Minibinder mutations against an Fe-S oxidoreductase

The target is an Fe-S oxidoreductase: MDGLMKCEGYPYAFDPKACQNCSGKCCIGESGYIWVTHEEINAIALKLSLSKEAFINNYLLKIRYRFTIKEIAYEGGYGCVFFDMEKKMCRIYDVRPQQCRTFPFWEYFKENIDEVVTECPGIIRL

The starting minibinder is: NRRRENRKENFKEAVAQGYSEEQAEEILDSMFKSQTKMNAEIIAELKKRKKERGRRPKAAAAQEQVEKMSKEMKENGPSQSQLMGFLDYLKENQ

All structures and binding effects here are computed estimates that still need testing at the bench.

1. In the computational screen, E64->N + F86->Q is predicted to weaken binding sharply. In the starting binder, E64 on helix 3 hydrogen-bonds to the backbone of target E107 and Y108, while F86 on helix 4 rests against target Y65. The variant cannot be placed reliably. Shortening and neutralizing the glutamate, losing the aromatic ring, or both could be responsible.

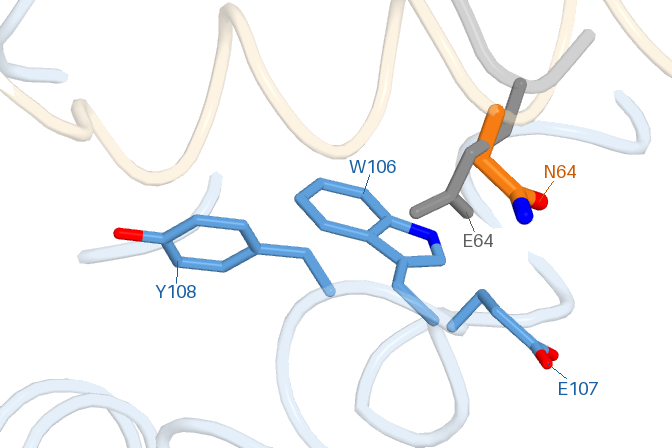
E64->N overlaid on the earlier pose near target W106, E107 and Y108, with the old side chain gray, the new one orange and target residues blue. Only one of the repeated predictions is pictured each time, with dashes for its possible hydrogen bonds; the text follows the consensus of the predictions, so the two can differ.

2. If K58->W is introduced, binding is expected to weaken. Binder K58, early in helix 3, lies against target E30 and W106 and hydrogen-bonds to the backbone of C26 and I28. Tryptophan gives no trustworthy pose, and its rigid ring probably cannot mimic that slender, amine-tipped side chain.

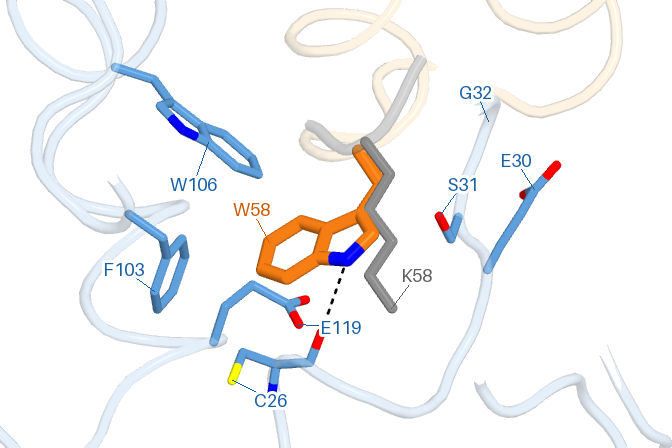
K58->W with target C26, E30 and W106.

3. For mutant M38->D + K58->G, predicted binding is greatly diminished. Binder M38 on helix 2 normally covers target R64, Y65 and R66. Aspartate offers less nonpolar surface, and glycine removes the lysine side chain altogether. With no dependable model of the complex, and both changed at once, the effects cannot be separated.

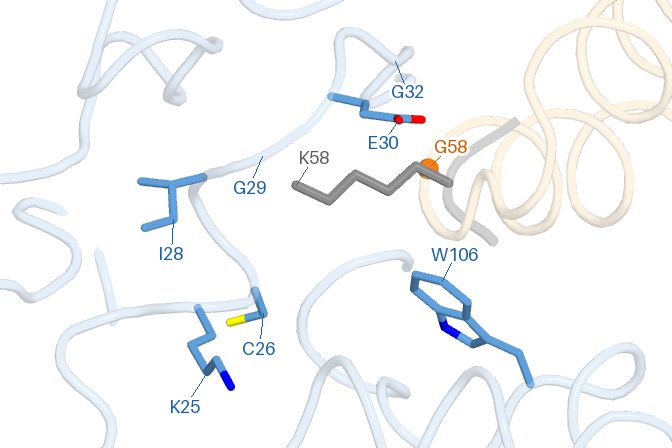
K58->G with target C26, I28, E30 and W106.

4. The prediction flags A61->F for an affinity loss. Binder A61 on helix 3 sits against target W106. The variant's placement is uncertain, but a rigid phenyl ring may be the wrong shape for that space.

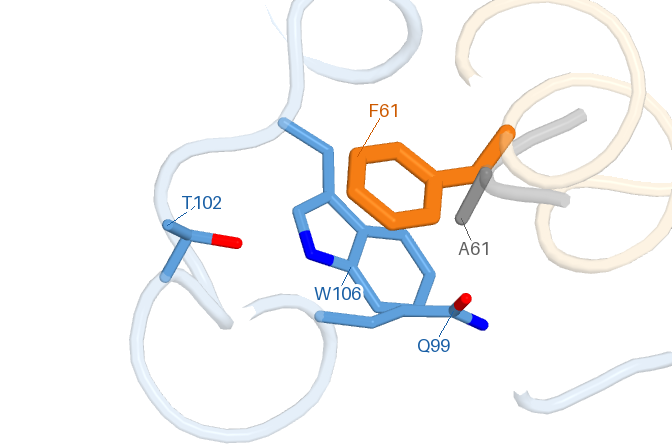
A61->F with target Q99, T102 and W106.

5. The screen predicts that P57->L + K58->V weakens binding. Binder P57 starts helix 3 and touches target Y108 and F109. No clear binding mode emerges. Leucine may alter the start of the helix, and valine cannot make the lysine's side-chain hydrogen bonds.

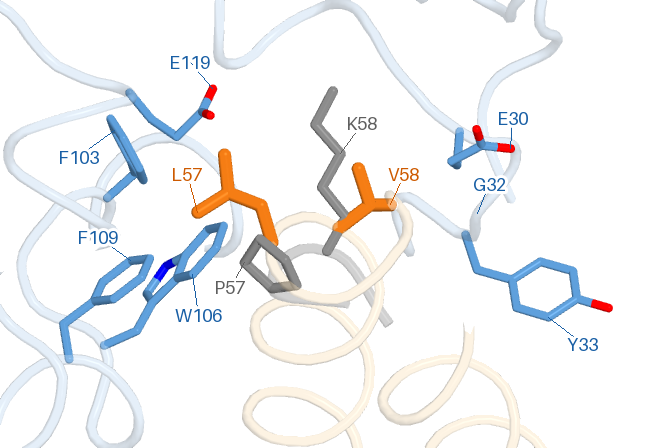
P57->L + K58->V with target E30, W106 and F109.

6. With E64->R + Q65->S + D88->N, binding is expected to become much weaker. Originally, binder E64 bonds to the backbone of target E107 and Y108, binder Q65 leans on target W35, and the backbone of binder D88 bonds to target K62. The new contacts are unresolved. Charge reversal at position 64 is plausibly costly, but it is not tested alone.

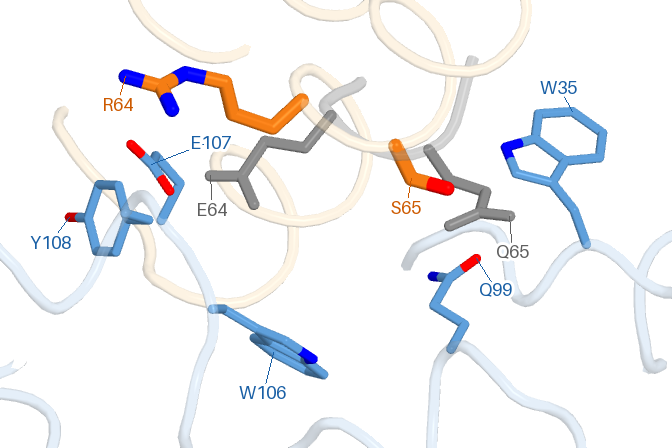
E64->R + Q65->S overlaid on the earlier pose near target W35, E107 and Y108.

7. For mutant Q35->F, predicted binding is preserved. Both side chains reach from helix 2 to target Y65, so the ring apparently adds little. Elsewhere, binder Q65 shifts from target W35 to Q99. The mutation is not kept.

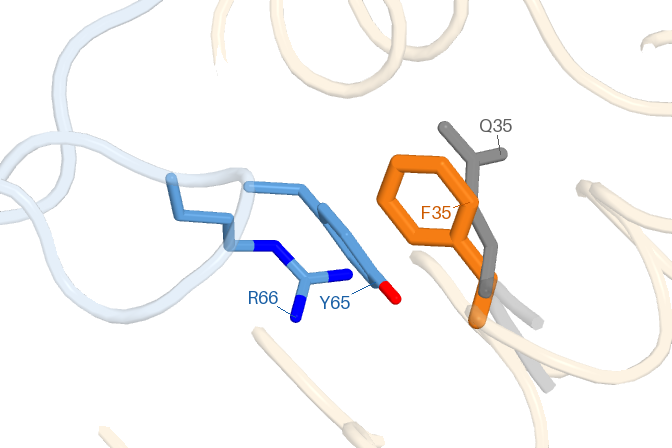
Q35->F with target Y65 and R66.

8. Q35->H + E45->G + E64->V is flagged for a predicted affinity loss. Beforehand, binder Q35 contacts target Y65, and binder E45 only grazes target Y33. The variant has no reliable pose. Valine cannot reproduce the hydrogen bonds of binder E64, and glycine may loosen helix 2. The start remains the best design so far.

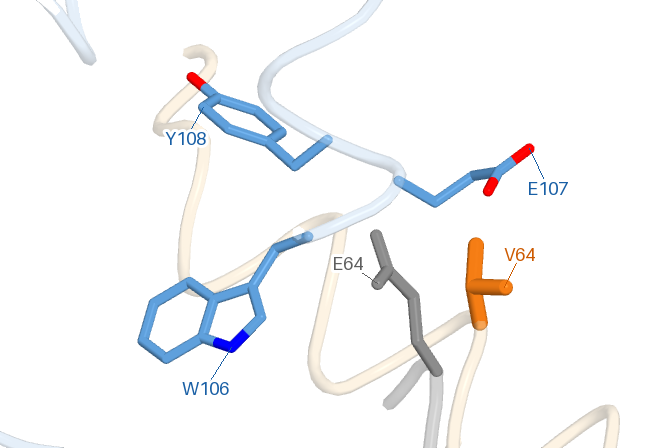
E64->V overlaid on the earlier pose near target W106, E107 and Y108.

9. In the screen, M69->D is predicted to strengthen binding greatly. Methionine on helix 3 simply lies against target R66, whereas aspartate keeps that contact and adds a salt bridge. This charge pairing probably drives the gain. Binder D88 also picks up a salt bridge to target K62, and binder I42 reaches target I63, although binder S81 loses its bond to target E39. This becomes the best design so far, and D69 carries forward.

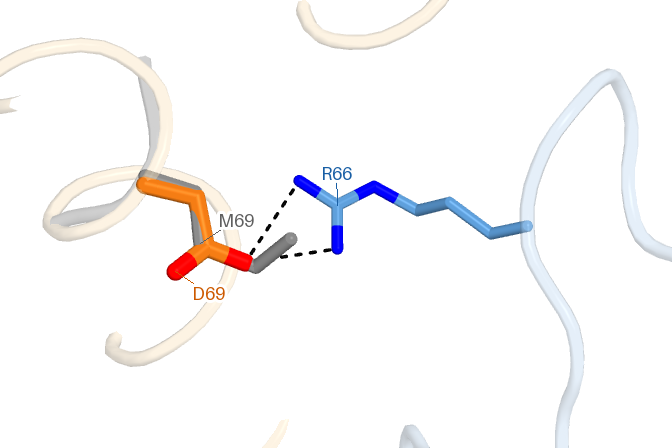
M69->D with target R66.

10. If R49->M is added, binding is expected to stay about the same. Binder R49 on helix 2 hydrogen-bonds to target Y33, while methionine only brushes target S31. That bond seems dispensable, but the swap brings no gain and R49 stays.

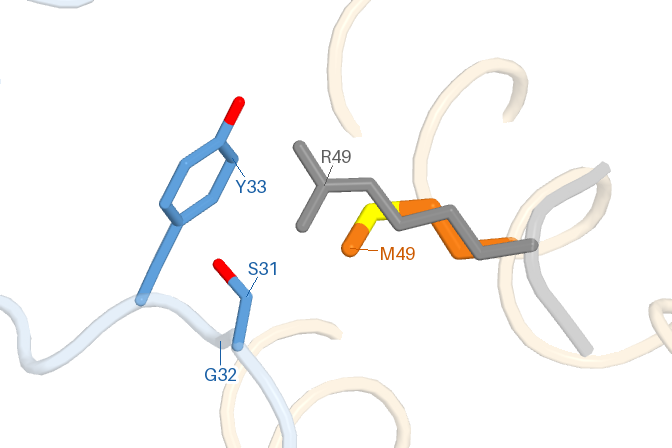
R49->M with target S31, G32 and Y33.

11. For mutant I42->R + E45->Y + R56->M, modelled binding falls steeply. Binder I42 on helix 2 nestles among target W35, I63, R64 and R66, whereas binder E45 and R56 make little contact. The new arrangement is uncertain. Putting a positive charge between two target arginines is a likely problem, though the other mutations may contribute.

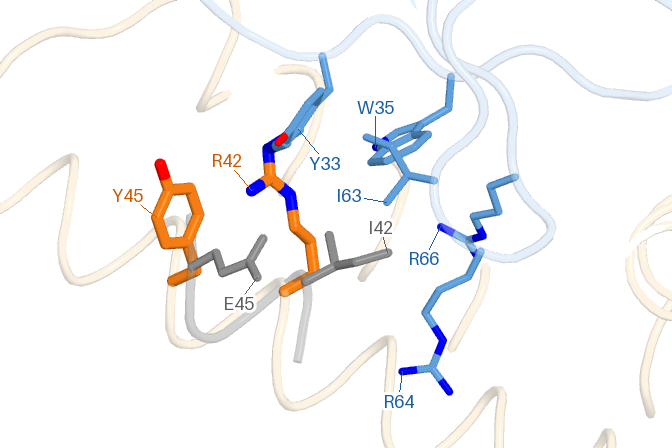
I42->R + E45->Y with target Y33, W35, R64 and R66.

12. The prediction flags E45->H + V66->I + S81->T for a large affinity loss. Binder H45 gains a hydrogen bond to target Y33, and binder I66 still touches target W35 and R66. On helix 4, T81 trades serine's bond to the target H38 backbone for contact with T37. Binder I42 also loses touch with target I63. These modest shifts do not fully explain the drop.

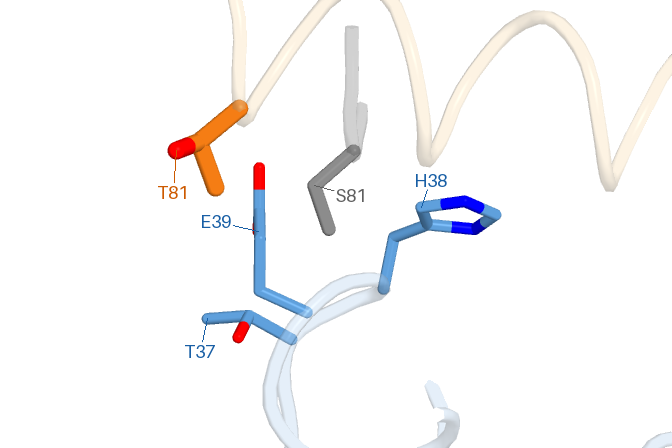
S81->T with target T37, H38 and E39.

13. The screen predicts that N39->D + K58->G + A61->L leaves binding about unchanged. Binder D39 turns a hydrogen bond with target R66 into a salt bridge. Glycine gives up the lysine's contacts with target I28, E30 and W106, while binder L61 extends beyond target W106 to Y108 and F109. Gains may be offsetting a loss, and none of these mutations is kept.

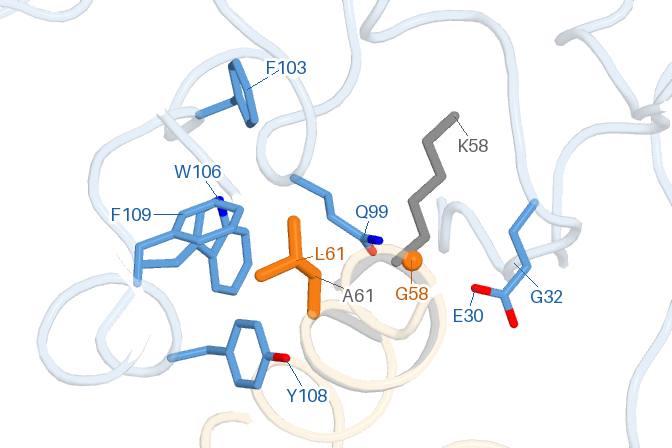
K58->G + A61->L with target E30, W106, Y108 and F109.

14. If Q35->I + K48->Q + R56->S is introduced, binding is expected to improve. In the binder's loop, S56 hydrogen-bonds to target E30, which arginine only skims in the best design so far. Binder I35 retains contact with target Y65, and position 48 has no lasting contact either way. The new bond may help, but no mutation is isolated. All three carry forward.

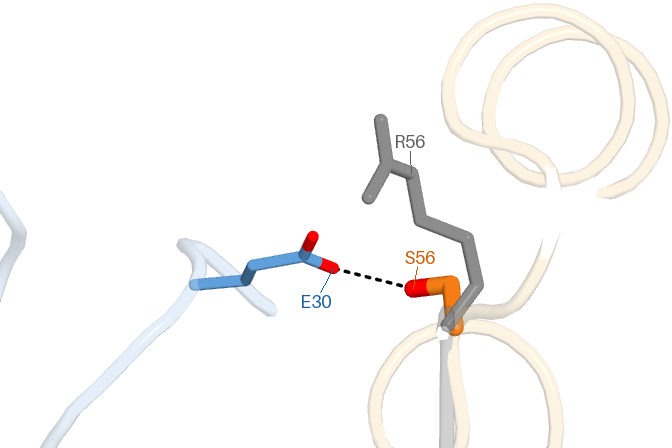
R56->S with target E30.

15. For mutant M38->R + S56->H + D88->G, predicted binding is diminished. Binder H56 still hydrogen-bonds to target E30, so electrostatics elsewhere look more suspect. Binder R38 keeps methionine's contacts but brings positive charge close to target R64, and binder G88 forfeits the salt bridge to target K62.

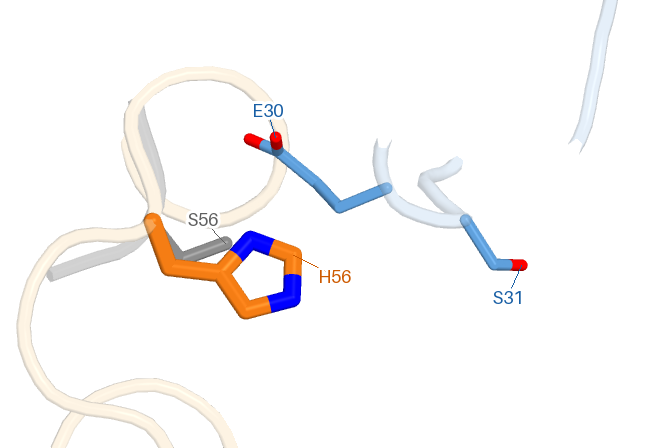
S56->H with target E30 and S31.

16. K50->R + A59->L is flagged for a predicted affinity gain. Neither original residue contacts the target consistently. Now binder L59 on helix 3 lies against target Y33, while binder R50 just grazes target Y108. Nonpolar contact with the Y33 ring is the likelier contributor, even though binder E45 loses a hydrogen bond to that tyrosine. Both mutations are kept.

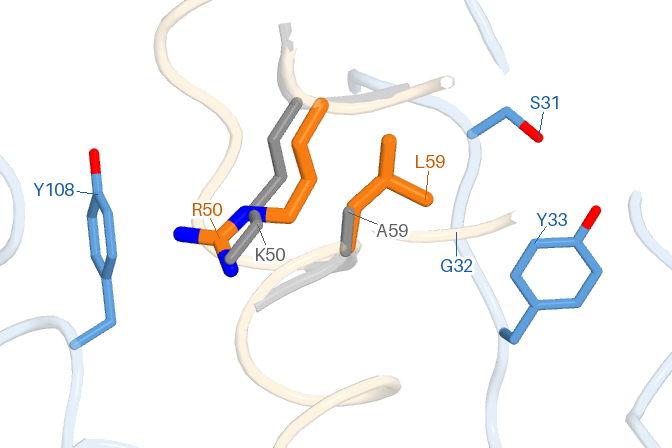
K50->R + A59->L with target Y33 and Y108.

17. In the screen, A62->I + Q65->N is predicted to weaken binding. Binder I62 keeps alanine's contacts with target Y33 and W35 and adds G32. Binder N65 stays on target W35 and gains a hydrogen bond to R66. However, binder R49, R53 and K58 lose or rearrange their bonds to the target's E30 to Y33 loop, so the extra bulk may disturb the fit there.

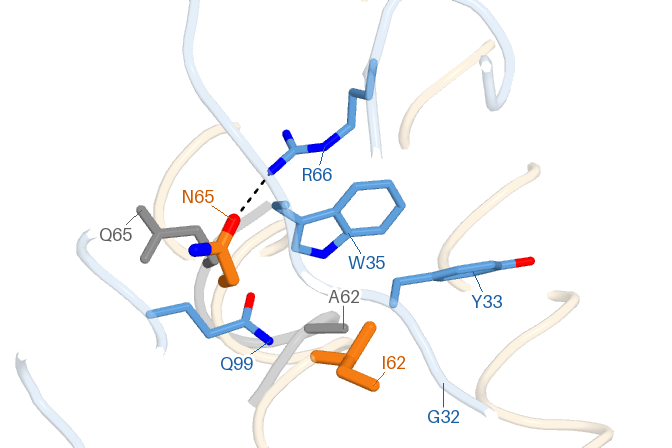
A62->I + Q65->N with target G32, Y33, W35 and R66.

Design 16 is the best overall and is predicted to bind far better than the start. It carries Q35->I + K48->Q + K50->R + R56->S + A59->L + M69->D.

Its sequence is: NRRRENRKENFKEAVAQGYSEEQAEEILDSMFKSITKMNAEIIAELKQRRKERGRSPKLAAAQEQVEKDSKEMKENGPSQSQLMGFLDYLKENQ

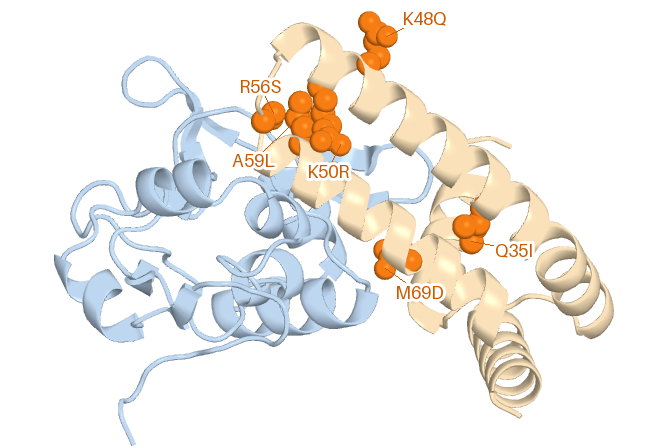
The final complex, with the target pale blue, the binder pale orange and side chains that differ from the start as orange spheres.

Against this target, the predictions favor acidic side chains facing its basic patch: binder D69 at target R66, binder E41 and E45 at target R64, and binder D88 and E92 at target K62. Only D69 has its benefit isolated by a single mutation. The target's aromatic residues suit nonpolar partners, with binder I35, M38 and Y89 on target Y65, binder I42 and V66 on target W35, binder L46 and L59 on target Y33, and binder P57 on target Y108 and F109.

The favored hydrogen bonds run from binder S56 to target E30, and from binder K58, E64 and S81 to the target backbone. Binder positions 35 and 49 tolerate some change, while replacing K58 breaks even only alongside N39->D + A61->L in a design carrying D69. The predictions argue against phenylalanine at binder position 61 and, less certainly because the mutations come in groups, against replacing E64, adding bulk at 62, or placing positive charge at 38 or 42 beside the target's arginines.